# A nanobody against ribosomal silencing factor RsfS

The target was ribosomal silencing factor RsfS from Synergistales.

Target sequence: MRTSKSADFSKIVDILSDRHGGKIAVISLAGQSTIADHFVLVTAKSDIHMRTLKDYVTDYLEEQEISYSVEGENSRLWILIDAKDVVVNIFSRKGREFYRLESIWADAPIEYFGGEESEEGADI

Starting nanobody, numbered sequentially along the chain: QVQLQESGGGLVQAGGSLRLSCVASGRDAGLAMTVWFRQAPGKERKFVAAILSRILFYAESVKGRFTISRDNAKNTVHLQMNSLKPEDTAVYYCHSQGLYVPHYYWGKGTQVTVSS

The two are predicted to dock like this:
Amino acid sequence: MRTSKSADFSKIVDILSDRHGGKIAVISLAGQSTIADHFVLVTAKSDIHMRTLKDYVTDYLEEQEISYSVEGENSRLWILIDAKDVVVNIFSRKGREFYRLESIWADAPIEYFGGEESEEGADI
Amino acid sequence: QVQLQESGGGLVQAGGSLRLSCVASGRDAGLAMTVWFRQAPGKERKFVAAILSRILFYAESVKGRFTISRDNAKNTVHLQMNSLKPEDTAVYYCHSQGLYVPHYYWGKGTQVTVSS
């Protein structure tokens, strides 16, 4: 039963960008995954910045009455927010480079959003 | 500090089923993602299936036949393999990534042999 809105990944991208998240990417999983439609990836500048980005995203989800769970809340590498149709992945720079999550789905569409970093291409 | 152990491999006739398990042990086994790879003789390792949180991914060649699942209580990831074909013959490896430590963990592999 759908009693609350699905997460709007475009709004989440705006939030992350407004709070200076870097290397924002959205992976479209429609047709490849049976559960999630979009993965949002973002790189934070520090441990504190990771938690700040997490808080802003979860505040938005709570305001919209969207169910979610958080994994790795105290991680210095990778915080994951599972909002069902949208999964938000917040990395440190080290975590982004090590895990290279976007490389797992070679054929999935990836859209990049400009922020402080102004990069257009693929990630490491 | 994390060790992965695969089990459940063996010899099976085409059309049969096997259930592989990847058990993580160690004190800091907070695993975000587990991936199954396989390697046939003389070939490169190839992606089979992955689980990240509750999200499941499958290689096209196994979609509809294989099911990946996680039992968090036992710190175990399973790969249920149905409708097995001779081309599924390979050593199957589990690979996991931790949320808190930037380490890749690999098991030693389990042999799956599918006879025609």
């Amino acid at each position: 039963m759908r009693t609350s809105k699905s997460a709007d990944f475009s709004k989440i991208v705006d939030i992350l960008s407004d709070r200076h998240g870097g290397k924002i990417a959205v992976i479209s999983l429609a047709g490849q995954s049976t559960i999630a439609d979009h993965f949002v990836l973002v790189t934070a500048k520090s441990d504190i910045h990771m938690r700040t980005l997490k808080d802003y995203v979860t505040d938005y989800l709570e305001e919209q009455e969207i169910s979610y769970s958080v994994e790795g809340e105290n991680s210095r590498l990778w915080i994951l927010i599972d909002a069902k149709d949208v999964v938000v992945n917040i990395f440190s720079r080290k975590g982004r480079e090590f895990y290279r999550l976007e490389s797992i789905w070679a054929d999935a569409p990836i859209e990049y959003f400009g922020g402080e970093e102004s990069e257009e291409g693929a990630d490491i | 500090q994390v060790q992965l152990q695969e089990s459940g491999g063996g010899l099976v006739q085409a059309g049969g089923s096997l259930r592989l398990s990847c058990v993580a042990s160690g004190r800091d086994a907070g695993l975000a993602m587990t991936v199954w790879f396989r390697q046939a003789p003389g070939k490169e390792r190839k992606f089979v299936a992955a689980i990240l949180s509750r999200i499941l991914f499958y290689a096209e060649s196994v979609k509809g036949r294989f099911t990946i699942s996680r039992d968090n209580a036992k710190n175990t990831v399973h790969l249920q393999m149905n409708s097995l074909k001779p081309e599924d013959t390979a050593v199957y490896y589990c690979h996991s990534q931790g949320l808190y430590v930037p380490h890749y963990y690999w098991g030693k592999g389990t042999q799956v042999t599918v006879s025609s």

Every structure and effect described here came from computational prediction, and none from a binding experiment.

## CDR3 and the target's aromatic residues

Round 1 made two CDR3 mutations, Q97W+H103W, and computed binding stayed about level. The binder's Gln97 had rested against target Tyr99. In a shifted pose, the larger tryptophan also reached Phe98 and Ile104, while binder Trp103 only grazed Phe98. The added aromatic surface brought no net gain, so the starting design remained the template, the base for the next mutation.

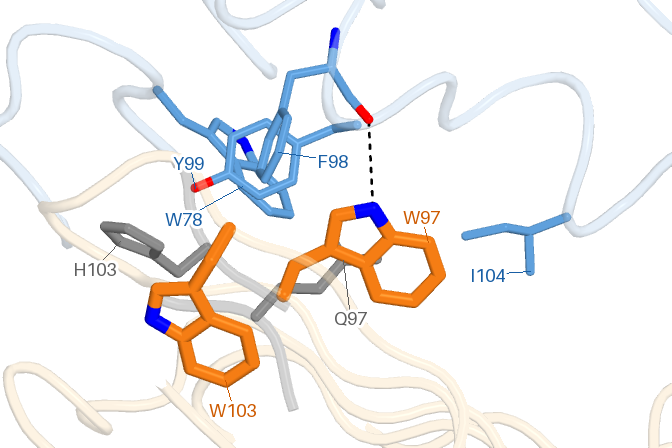
Q97W+H103W near target Phe98, Tyr99 and Ile104, with old side chains in gray, new ones in orange and target residues in blue. Throughout, dashed lines are the polar contacts of just the one model drawn; the text goes by what most predictions agree on, which may be fewer bonds.

Round 2 tried P102V, which the calculation treated as roughly neutral. The binder's proline had touched target Leu77. Valine met Arg76 instead, and binder Gln97 picked up Leu77. It looked like an even exchange, and we kept the template.

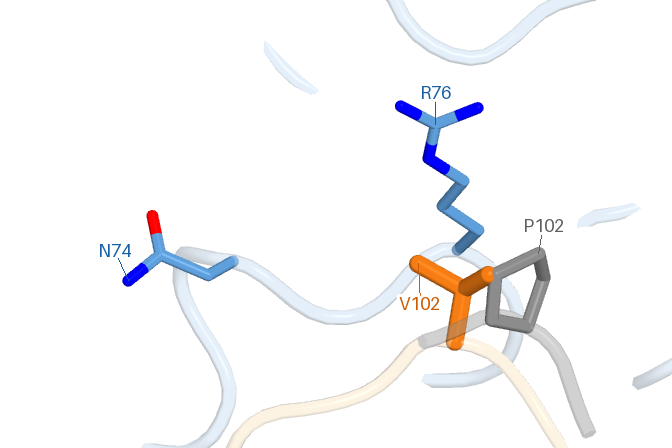
P102V near target Asn74 and Arg76, with the old binder overlaid on the new pose.

## CDR2 and CDR3 around Asp82 and Trp78

In round 3, R54V was predicted to impair binding. The CDR2 arginine had lain against target Ile35, formed a salt bridge with Asp82 and hydrogen-bonded to the Lys84 backbone. Valine can supply neither polar interaction, but the variant could not be placed reliably, so the cause remained uncertain.

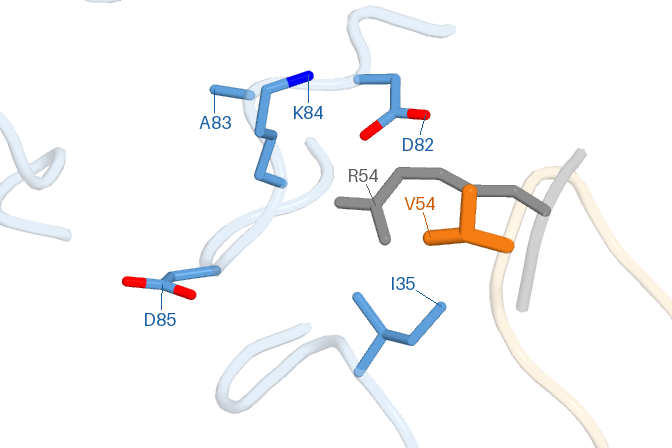
R54V beside target Ile35, Asp82 and Lys84.

With I55S+Q97P in round 4, computed binding went up sharply. In CDR2, the smaller Ser55 kept contact with target Phe39 but gave up Val87. In CDR3, Pro97 kept target Tyr99, added Trp78 and made a backbone hydrogen bond to Ser75. The binder also repositioned, bringing its CDR1 residues Ala32 and Met33 to target Glu71, and Met33 to Leu80.

Proline restricts the backbone, and its ring suits aromatic neighbors, so it may have shaped the loop for this surface. We could not divide the credit between the mutations, and both entered the template.

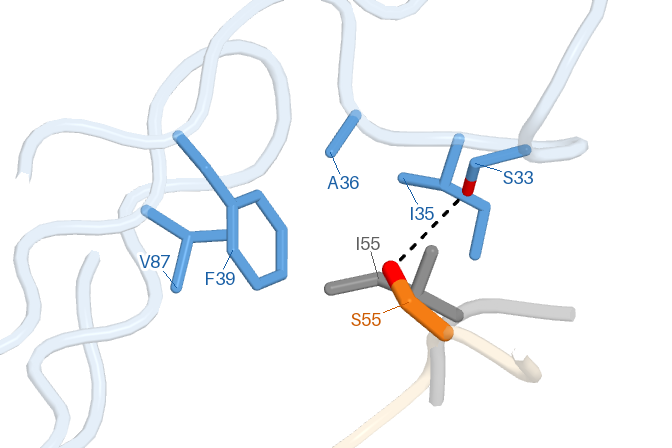
I55S among target Ile35, Phe39 and Val87.

Round 5 gave a poorer predicted binder with R54H+Y58F. Histidine, shorter and mostly uncharged, lost the arginine's salt bridge and only brushed target Ile35 and Asp82. Binder Ser55 also left target Phe39. Binder position 58 had no lasting contact either way, which hinted at the histidine without isolating it.

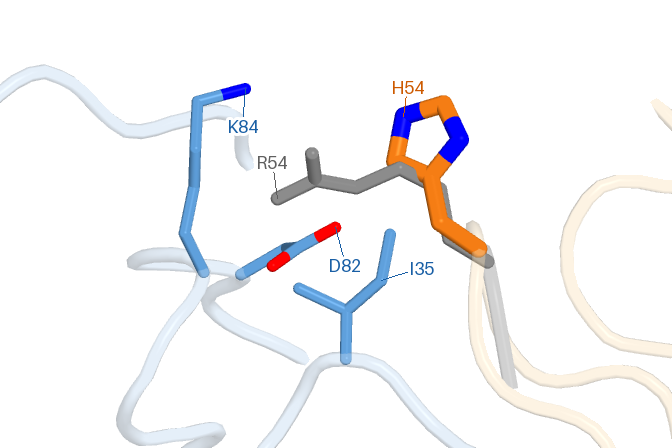
R54H near target Ile35, Asp82 and Lys84.

P97V, in round 6, was disfavored by the calculation. Valine still touched target Trp78 and Tyr99, but the backbone bond to Ser75 disappeared. As the binder moved, its CDR1 lost Glu71 and Leu80. A similarly sized hydrophobic group was apparently no substitute for proline's backbone geometry.

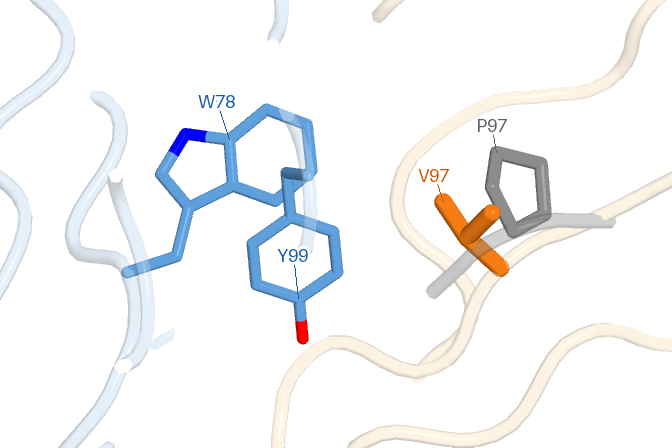
P97V beside target Trp78 and Tyr99, with the old binder overlaid on the new pose.

Round 7 tested P97G, and computed binding again went down. Glycine lost target Trp78 and the Ser75 bond, leaving only a faint contact with Tyr99. It offers neither a ring nor rigidity, consistent with proline contributing both.

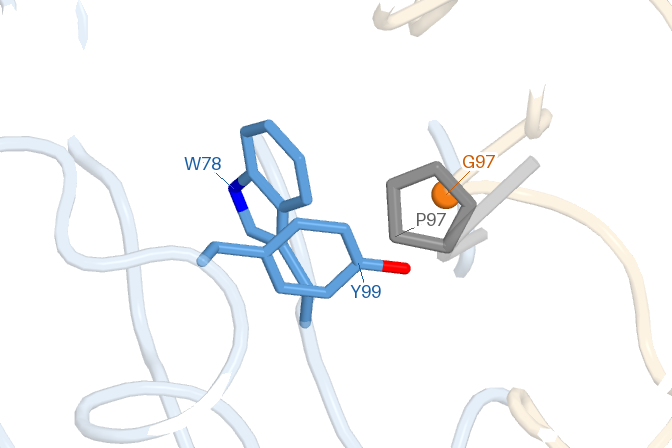
P97G beside target Trp78 and Tyr99.

L99S in round 8 left expected affinity essentially unchanged. The binder's Leu99 had touched target Glu71 and Trp78 at the start, but had no persistent partner in the current template. Neither did serine, which probably explains the indifference. The leucine stayed.

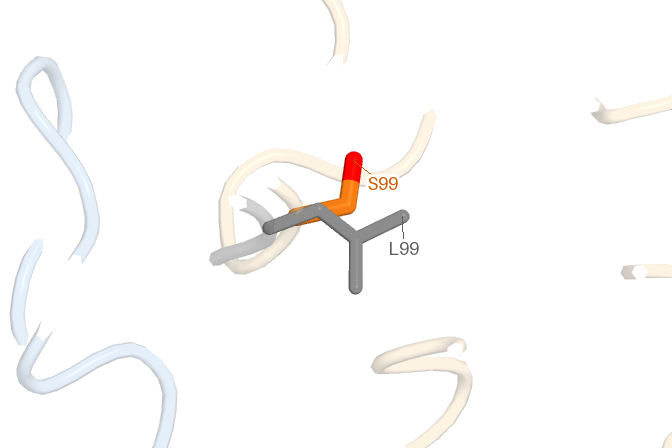
L99S, with no target residue close enough to draw.

Round 9 combined P97K+Y100N and was expected to reduce affinity severely. In the template, Pro97 engaged target Ser75, Trp78 and Tyr99, while binder Tyr100 leaned on Asn74. Both rings gave way to more flexible, polar side chains. No dependable pose emerged, so we could not tell which loss mattered more.

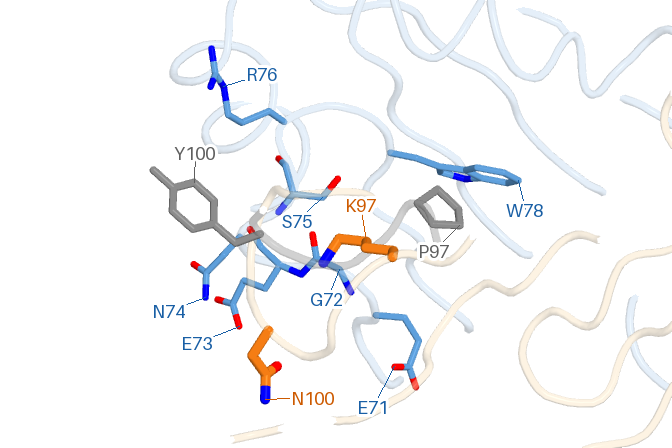
P97K+Y100N near target Asn74, Ser75 and Trp78, with the variant overlaid on the earlier design's pose.

## CDR2 and the surface around Phe39

For L52I+G98N in round 10, computed binding fell steeply. Isoleucine, which branches closer to the backbone than leucine, kept target Phe39 but traded Trp78 for Trp105. The binder's Gly98 had sat lightly against target Gly72, Ser75 and Trp78, whereas asparagine only skimmed Tyr99. Either mutation could have spoiled the fit near Trp78.

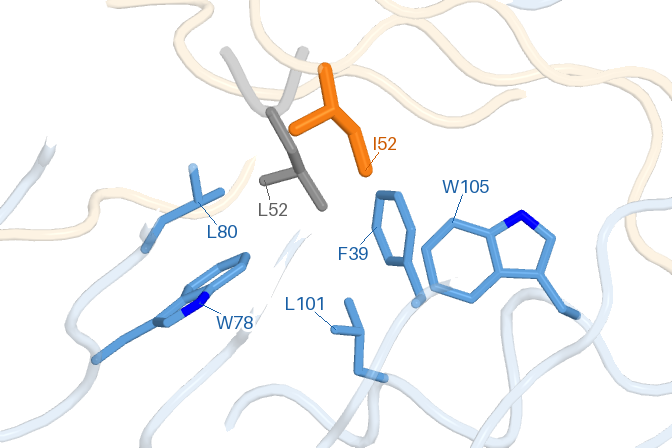
L52I among target Phe39, Trp78 and Trp105.

Round 11 introduced L52M+F57L, a pair predicted to impair binding. Met52 kept target Phe39 and exchanged Trp78 for Leu80. The binder's Phe57 had spanned target Leu29, Phe39, Ile104 and Trp105, but leucine retained only Trp105. That suggested this hydrophobic patch suits a broad aromatic ring, although the methionine may have shared the blame.

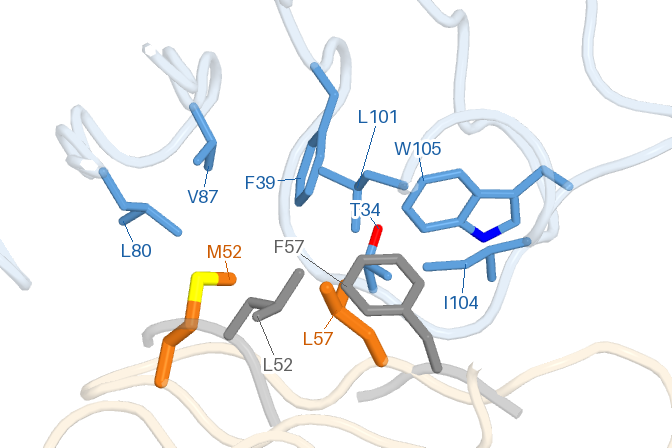
L52M+F57L near target Phe39, Leu80, Ile104 and Trp105.

R54S, in round 12, produced a better predicted binder and joined the template. Serine gave up the salt bridge to target Asp82 and only just reached Ile35. The binder then resettled: its Met33 moved from target Glu71 to Phe39, its Leu52 left Trp78 and gained Val87, and its Pro97 gained Glu71.

So the salt bridge was dispensable. Perhaps a small polar residue allowed a seating that bulkier histidine or nonpolar valine did not, though histidine came with a second mutation and valine was tried on an earlier template.

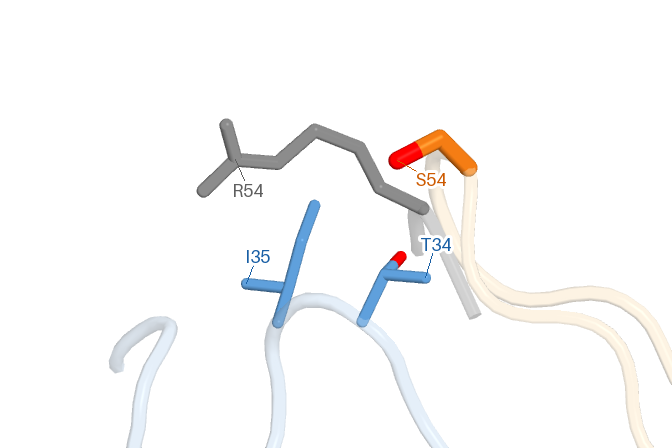
R54S near target Thr34 and Ile35, with the old binder overlaid on the new pose.

## The loops facing Glu71 and Leu77

The calculation disfavored A32P+P102E in round 13. The backbone of binder Ala32 had hydrogen-bonded to target Glu71. Proline, which has no amide hydrogen to donate, merely rested against it. Binder position 102 had no stable contact before or after, but the backbone bond between binder Gly98 and target Trp78 was also lost.

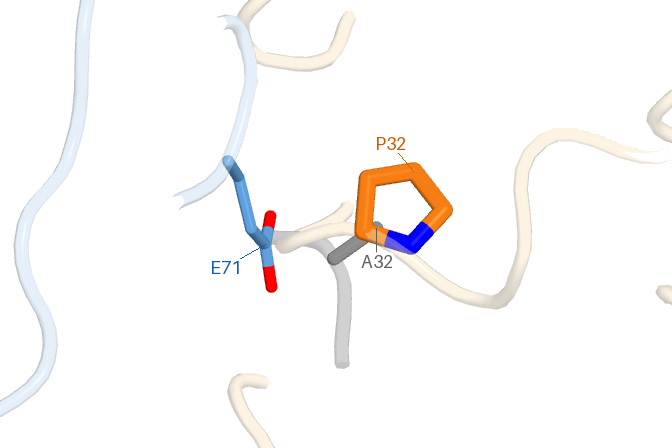
A32P beside target Glu71.

Round 14 took P102E alone, and computed binding dropped heavily. Glutamate made only a glancing contact with target Leu77, yet the binder shifted, and its Met33, Leu52 and Pro97 lost the partners gained in round 12. Valine had been tolerated here on the starting design, so the added charge or a change in loop shape may have been responsible. The contacts did not explain why the pair in round 13 fared less badly.

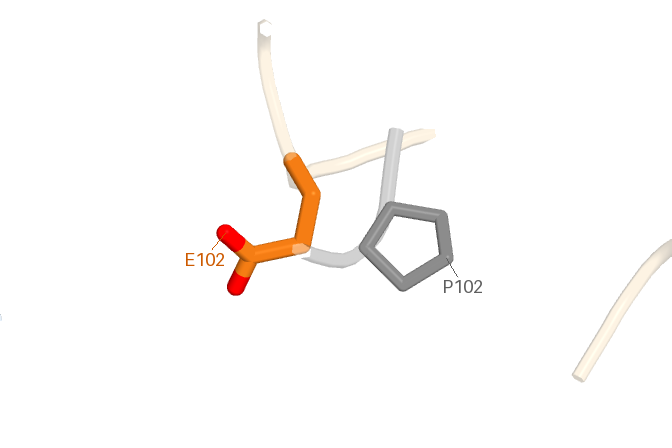
P102E, with no target residue close enough to draw.

V101E in round 15 was a much poorer predicted binder. Valine had nestled against target Leu77 and Phe98. Glutamate left both, making a backbone hydrogen bond to Tyr99 instead. In the altered pose, binder Phe37 lost target Tyr99 and binder His95 lost Phe98. A carboxylate probably suited this greasy patch poorly.

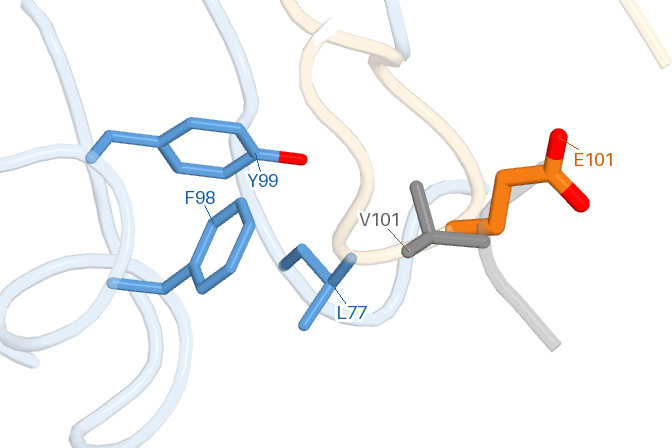
V101E near target Leu77, Phe98 and Tyr99.

## CDR2 and CDR3 along the target's strands

Round 16 paired L56G+G98F, which was expected to reduce affinity greatly. Binder Leu56 had only brushed target Gln32, while Gly98 bonded backbone to backbone with Trp78. The variant had no trustworthy pose. Such a close approach may leave little room for a side chain, which would also fit the asparagine result, but neither mutation at position 98 was tested alone.

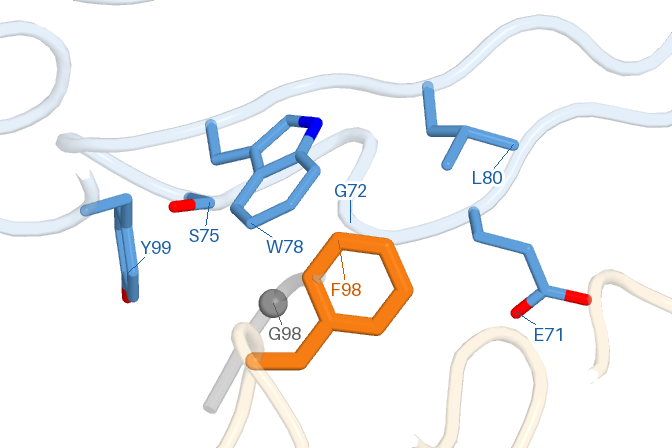
G98F among target Glu71, Ser75, Trp78 and Leu80.

In round 17, S55Y+P97L was strongly disfavored by the calculation. Serine had hydrogen-bonded to target Ser33. Tyrosine instead touched Ile35, Ala36 and Val87 and bonded to Asp82. Leu97 kept target Trp78 but traded Glu71 and Leu80 for Tyr99, and the binder's Met33 was displaced from Phe39 and Leu80. The tyrosine's new contacts apparently could not offset the wider rearrangement.

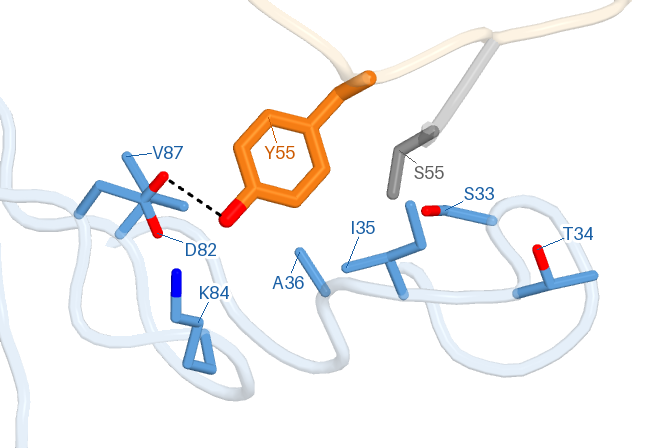
S55Y among target Ser33, Ile35, Asp82 and Val87.

L52A+P102E in round 18 was predicted to impair binding substantially. Leucine had reached target Asp82 and Val87, whereas the short alanine scarcely met Leu80. Glu102 found no steady partner, and binder Met33 and Pro97 again lost contacts as the pose changed. Because P102E was very costly alone, the alanine's share remained unknown.

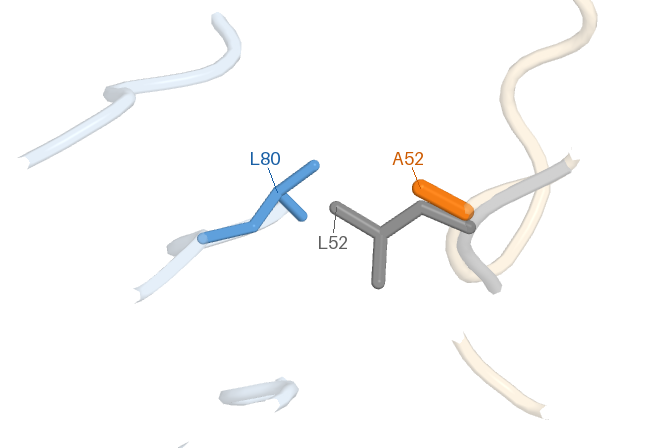
L52A near target Leu80, with the old binder overlaid on the new pose.

## What the target wants from a binder

The best design came from round 12 and carried R54S+I55S+Q97P. It was a far better predicted binder than the start, with moderate confidence in its modelled interface.

Final sequence: QVQLQESGGGLVQAGGSLRLSCVASGRDAGLAMTVWFRQAPGKERKFVAAILSSSLFYAESVKGRFTISRDNAKNTVHLQMNSLKPEDTAVYYCHSPGLYVPHYYWGKGTQVTVSS

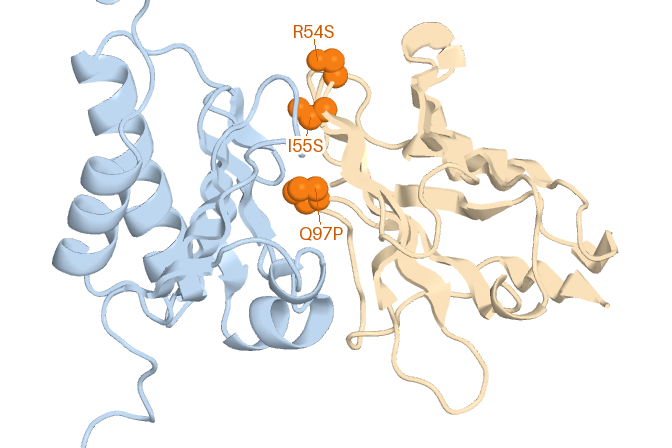
The final complex, with the target in pale blue, the binder in pale orange and the side chains that differ from the start as orange spheres.

The predictions favored hydrophobic coverage of two target surfaces. Around target Phe39, Trp78, Leu80, Val87 and Trp105, the binder used Met33, Leu52, aromatic Phe57 and Pro97. Around target Leu77, Phe98 and Tyr99, it used Val101, His95, Tyr104 and the framework aromatics Phe37 and Trp106. Of these, Pro97 and Val101 had the most direct support from single mutations.

Polar contacts complemented that packing. The backbones of binder Ala32 and Gly98 bonded to target Glu71 and Trp78, respectively. Binder Ser53 bonded to target Asp82, binder Ser55 to target Ser33, and framework Glu44 formed a salt bridge with target Arg100.

The calculation favored small polar residues at binder positions 54 and 55, proline at 97 and, less certainly, glycine at 98. It argued against glutamate at 101 or 102, and against bulk that adds local contacts while unseating the rest of the interface.